User: What chemical problem does this site on LptC, the LPS export ABC transporter periplasmic protein from the FCB group, pose for a binder?

The target sequence is: MKSGRASPVSYSFGVCLSLFLATGCSPPSQPPSNHSAVPKPPDQEAWGWNTVVTRNGRKRAEVTAGHFRKFDRTLTALLDSGVTVSFYDGSGLNRVSVLTARQAEIHEDSGDMVVTGGVAVVATNGTRLETDTLRWNRETDMIKGNGRMTLRRPDGEETGEGFEASSDLKWWKMRQVSTRLGGVDSLR

The starting 68-residue minibinder is: MVTFTVRDDRLSYFAEGDSPAVDVRPLDDGWEVILTSDSPVPYVVRTPDHEMYATISSPTQRLVIRRR

Predicted complex (target, then binder):
Amino acid sequence: MKSGRASPVSYSFGVCLSLFLATGCSPPSQPPSNHSAVPKPPDQEAWGWNTVVTRNGRKRAEVTAGHFRKFDRTLTALLDSGVTVSFYDGSGLNRVSVLTARQAEIHEDSGDMVVTGGVAVVATNGTRLETDTLRWNRETDMIKGNGRMTLRRPDGEETGEGFEASSDLKWWKMRQVSTRLGGVDSLR
Amino acid sequence: MVTFTVRDDRLSYFAEGDSPAVDVRPLDDGWEVILTSDSPVPYVVRTPDHEMYATISSPTQRLVIRRR
């Protein structure tokens, strides 16, 4: 069993003794300032972060990011510097798609993850979805977006505005659809 | 695994099983922690109200834990 180092410091007592007759031209020059909203630093921060999201004791997703910040008061985590999310099927054993984006925001109370920045979802069935912003909910396993999206398969491409899908891209729905098939028009 | 506990403006930690090497450096408002490991190992940051679980996925993990 290895023991770790204890907390870094109980007593950095400076021997700093307040001698009264400081000949000083070094006044403390920090006026207090309380009337602007000062951003609170995160409660935890990490570089090169990885975690597993579970539901009912089974893996639902694995999340990796280059930078992680956690805010306990709002139960929010911010991810940036490249985000990858691997989604798993109901057994928790098989990866069914991979999402990439530049950043994400995790809301622990709702189970929502909002990802932004060059969002792409690539499913093992060959389907690829691209958009600027989407939201995944851990409880429903649905991804949703309100903006423009493109869904590509080997035999065609569809573009729309607004969508819902399962994380494995086996089911999806979008609005204002424009469909292109390889050289043949067909009805959807 | 290593568990960090933040309580009473102090950070302590325990390692059990396969665990990383731990280096802790004080900051003005918390601690900087460097975790080093050859393999993926989990770690937990525990505060009075919350726990955060993660896994080291590279040989070196930098973590900052701030006082509440």

Model: The site is largely strand, mixing backbone groups that need hydrogen-bond partners with aromatic and charged side chains. A binder has to cover the rings while compensating any polar groups it takes away from water. All structures and outcomes here are computed, so they reflect predictions rather than measured affinities.

User: With the starting design as the reference, how does a candidate with the binder swaps V45->F and M52->K fare?

Model: It is predicted to bind far more weakly, with no reliable placement on the target. Binder V45 rests against target Q44, and binder M52 against target Q44, W49 and F68. Lysine may bring an unwelcome charge to that aromatic patch, or phenylalanine may crowd Q44.

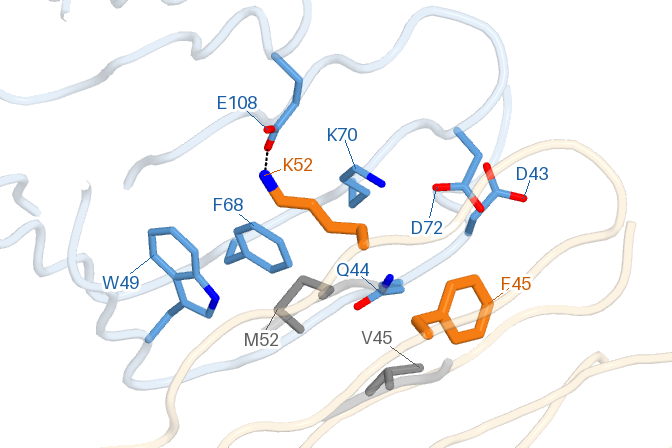
M52->K and V45->F near target Q44, W49 and F68, with old side chains gray, new ones orange and target residues blue. The close-ups each come from a single predicted structure, whose polar contacts are dashed; the text counts only contacts that most of the models share.

User: What about Y13->I with H50->Y?

Model: The modelled interface deteriorates sharply, and no convincing pose remains. Binder Y13 has no consistent target contact, while binder H50 hydrogen-bonds to target K70 and E108. The larger tyrosine might fit poorly between those charges, though the other swap could disturb the binder's fold.

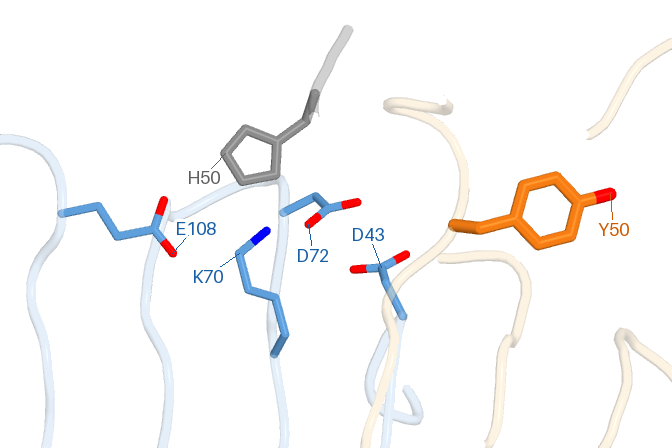
H50->Y overlaid on the earlier pose, near target K70 and E108.

User: And Y53->S alone?

Model: This candidate comes out far behind in the prediction, its position uncertain. Binder Y53 hydrogen-bonds to target T51 through its backbone, which serine could also do, so the contacts leave the loss unexplained.

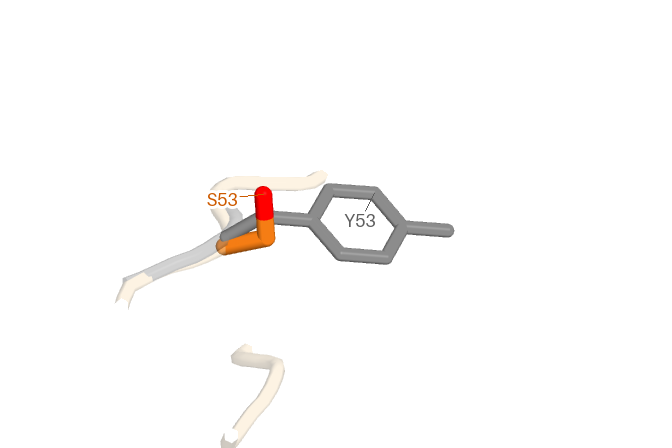
Y53->S overlaid on the earlier pose, with no target residue near enough to draw.

User: What do A54->L and R68->L do?

Model: Predicted binding is much weaker, with no dependable pose. Binder A54 sits against target W49, where leucine may be too bulky. Binder R68 has no regular partner here, but its swap could still contribute.

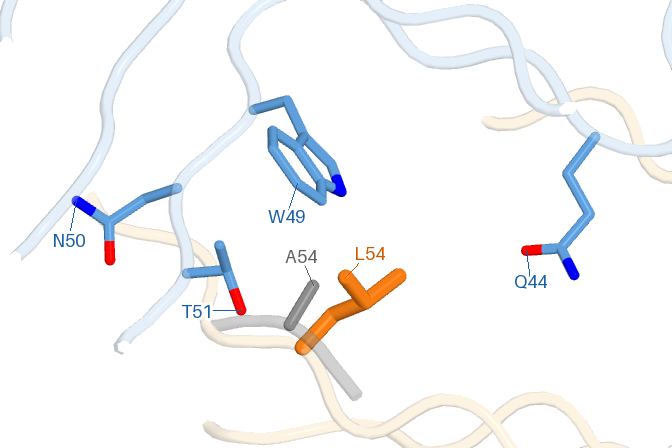
A54->L overlaid on the earlier pose, near target W49, N50 and T51.

User: How about R62->I with R66->N?

Model: The modelled interface deteriorates badly, leaving no trustworthy arrangement. Both binder arginines pair with the target's backbone. R62 also lies against target W47, while R66 covers target P41, P42 and D43 and forms a salt bridge with E45. Shorter, neutral side chains plausibly sacrifice that reach and charge pairing.

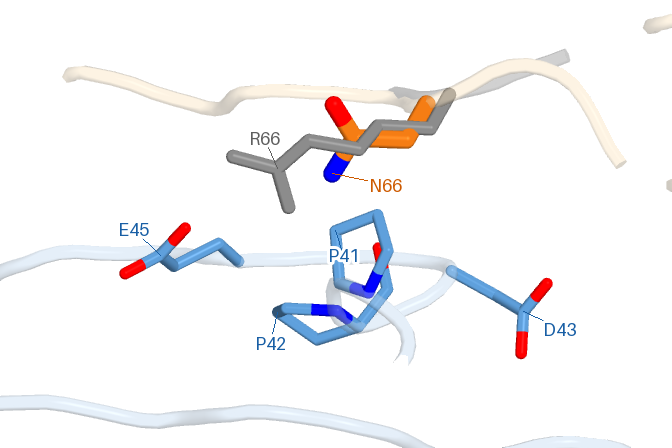
R66->N overlaid on the earlier pose, near target P41, P42, D43 and E45.

User: What happens with A15->S and T55->A?

Model: The candidate comes out about level in the prediction, and the reference stays. Binder position 15 has no lasting target contact either way. Binder A55 keeps threonine's backbone hydrogen bond with target N50, which needs no particular side chain. The pose shifts, and binder H50 loses its bond to target K70.

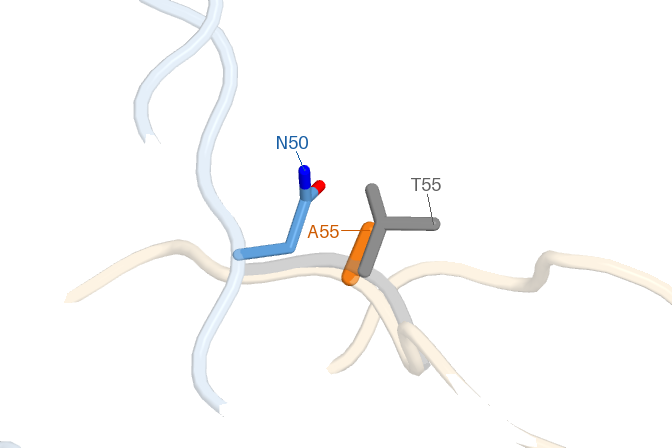
T55->A beside target N50.

User: And S12->Y with H50->D?

Model: This candidate is predicted to bind much more tightly and becomes the reference. In place of histidine's hydrogen bonds, binder D50 forms a salt bridge with target K70 and touches target D72 and L75. That pairing may outweigh repulsion from nearby target D72 and E108.

As the pose shifts, binder T47 gains a hydrogen bond to target D72 and binder R68 a salt bridge with target D43, while binder M52 leaves target Q44. Binder position 12 makes no consistent contact before or after, but neither swap can be credited alone.

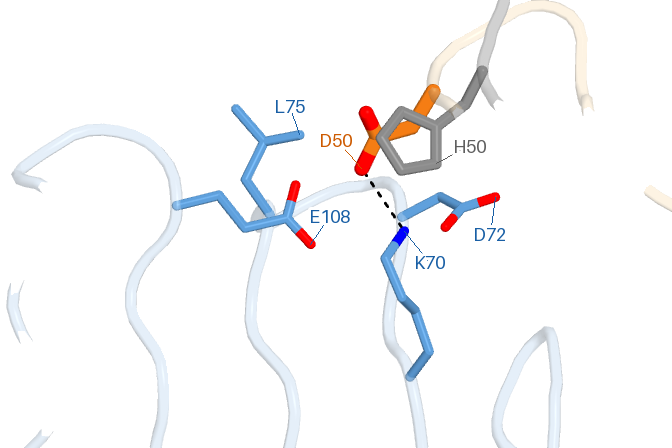
H50->D among target K70, D72, L75 and E108.

User: What do M52->F and Y53->K do on that background?

Model: The modelled interface improves, and both swaps carry into the new reference. Binder F52 keeps methionine's contacts with target W49, F68 and K70 and adds E108. Its ring probably suits the aromatic neighbours, though the swaps are not separated.

Binder K53 lacks tyrosine's backbone bond to target T51. In the shifted pose, binder T55 bonds there instead of to target N50, binder Y43 hydrogen-bonds to target W49, and binder A54 eases away from that ring. Tyrosine at 53 thus appears dispensable in this setting.

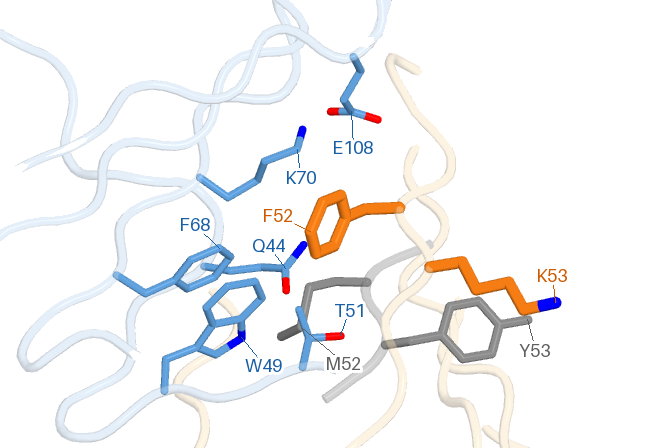
M52->F and Y53->K, with target W49, T51, F68, K70 and E108.

User: How does A54->I with R68->G compare?

Model: It falls far behind in the prediction and has no credible pose. Binder A54 only grazes target W49 and T51, but branched isoleucine may still not fit. Glycine also removes the side chain through which binder R68 forms salt bridges with target D43 and D72. Either could be responsible.

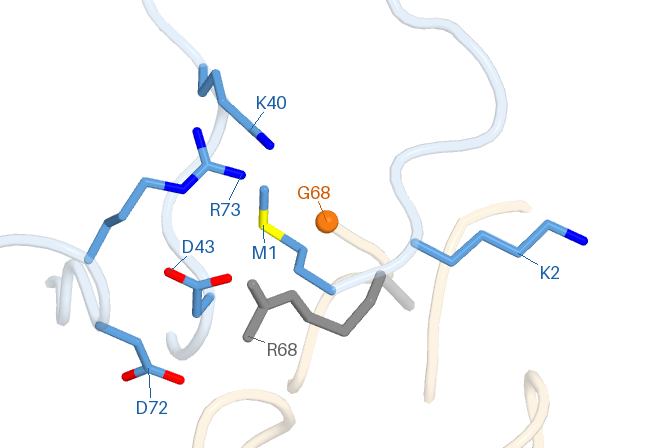
R68->G overlaid on the earlier pose, near target D43, D72 and R73.

User: What about A54->E by itself?

Model: It is predicted to bind far more weakly, with no settled placement. Glutamate adds size and charge where alanine brushes target W49 and T51. Together with the leucine and isoleucine candidates, this suggests that binder position 54 needs to stay small.

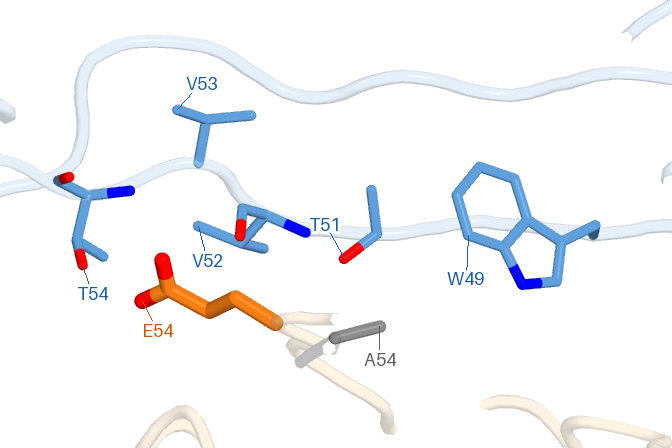
A54->E overlaid on the earlier pose, near target W49, T51 and V52.

User: And Q61->M with V64->A?

Model: The modelled interface deteriorates greatly, and the pose becomes unreliable. Binder Q61 lies against target W49 and hydrogen-bonds to target N50, and methionine lacks its polar amide. Binder V64 pairs with the backbone of target E45, and alanine, which favors strands less, might loosen that pairing.

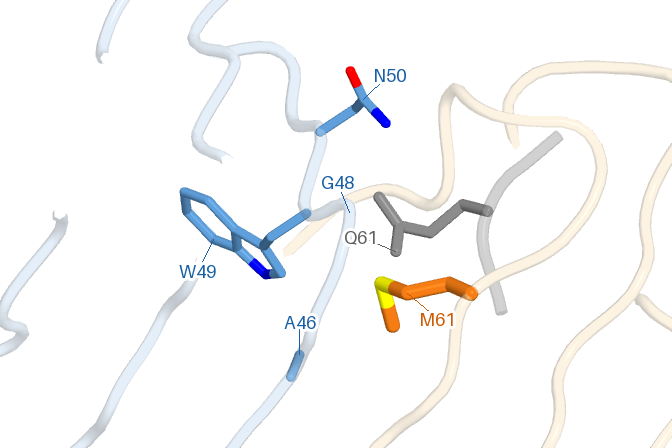
Q61->M near target G48, W49 and N50.

User: What does D9->E do?

Model: It comes out ahead in the prediction and becomes the reference. Neither residue at this binder loop position touches the target consistently, so direct contacts do not explain the gain. The pose shifts, bringing binder S57 against target T51 and binder S58 against target N50. Binder S57 loses some hydrogen bonding to N50, and binder D49 loses a salt bridge with target R73.

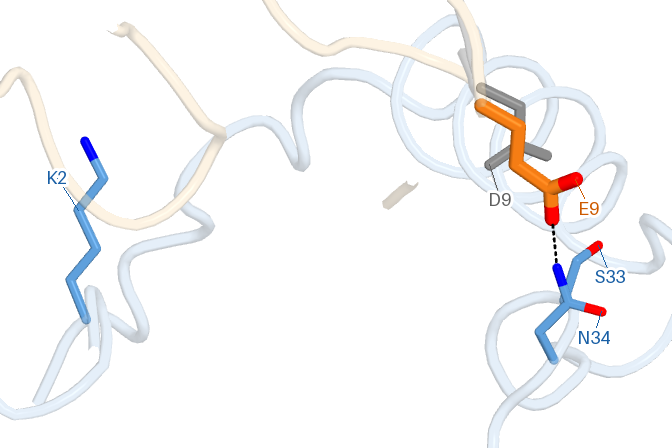
D9->E with target K2, S33 and N34.

User: How about F52->V with V64->E?

Model: Predicted binding is much weaker, and the binder sits in a different pose. Binder F52's contacts with target W49, F68, K70 and E108 vanish, as does binder V64's backbone bond with target E45. Valine may be too short to fill the aromatic patch, or glutamate may be repelled by E45.

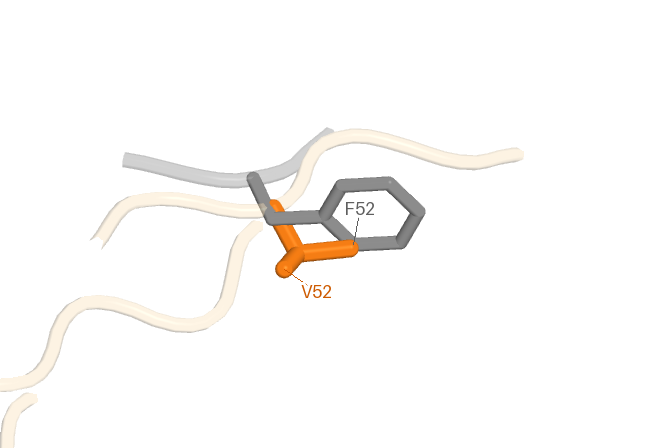
F52->V with the old binder overlaid on the new pose and no target residue near enough to draw.

User: And E9->K with L63->A?

Model: This candidate comes out far behind in the prediction, also adopting another pose. Binder position 9 still has no regular partner, while alanine loses binder L63's contact with target F68. Lost hydrophobic cover is plausible, but the charge reversal could matter too, given the effect of D9->E.

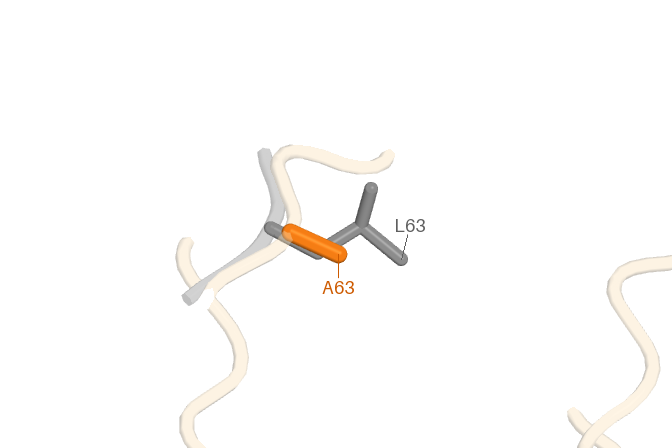
L63->A with the old binder overlaid on the new pose and no target residue near enough to draw.

User: What about I56->R with R68->N?

Model: The modelled interface deteriorates severely, with no well-defined pose. Binder I56 only skims target N50, and arginine might disrupt its strand. Asparagine cannot keep binder R68's salt bridge with target D43. Every swap at 68 comes with another, so its own importance remains uncertain.

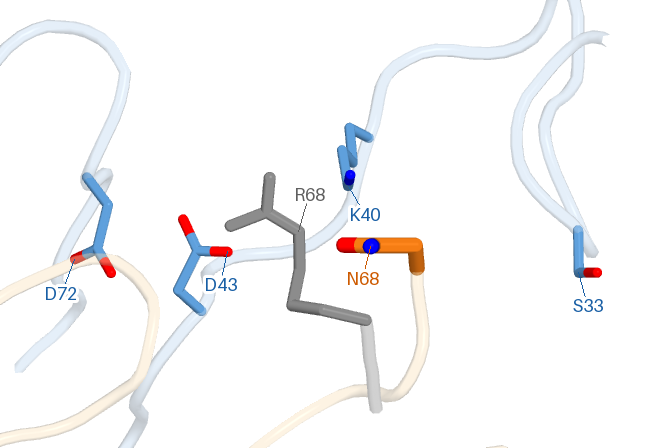
R68->N overlaid on the earlier pose, near target K40, D43 and D72.

User: Which design is best overall?

Model: The one carrying D9->E, S12->Y, H50->D, M52->F and Y53->K. It is predicted to bind far more tightly than the start, with a confidently modelled interface.

Its sequence is: MVTFTVRDERLYYFAEGDSPAVDVRPLDDGWEVILTSDSPVPYVVRTPDDEFKATISSPTQRLVIRRR

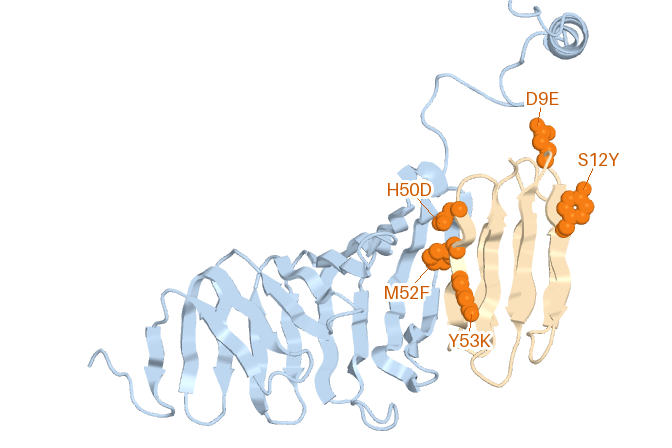
The final complex, with the target pale blue, the binder pale orange and side chains that differ from the start as orange spheres.

User: So what does this target want from a binder?

Model: The predictions favor backbone pairing along the target's strands, with binder R66, V64, S57 and T55 meeting target D43, E45, N50 and V52. Beside that, they favor an aromatic ring at binder 52 against target W49 and F68, leucine at binder 63 against F68, and glutamine at binder 61 bonding to target G48 and N50.

The favored charges are aspartate at binder 50 for target K70, and arginines at binder 66 and 68 for target E45 and D43. Most of these preferences rest on paired swaps and remain tentative.

Single swaps favor glutamate over aspartate at binder 9 and argue against serine at 53 or glutamate at 54. More broadly, the predictions discourage bulk at binder 54, tyrosine at 50, lysine or valine at 52, and shortening the side chains that reach the target's rings and acids.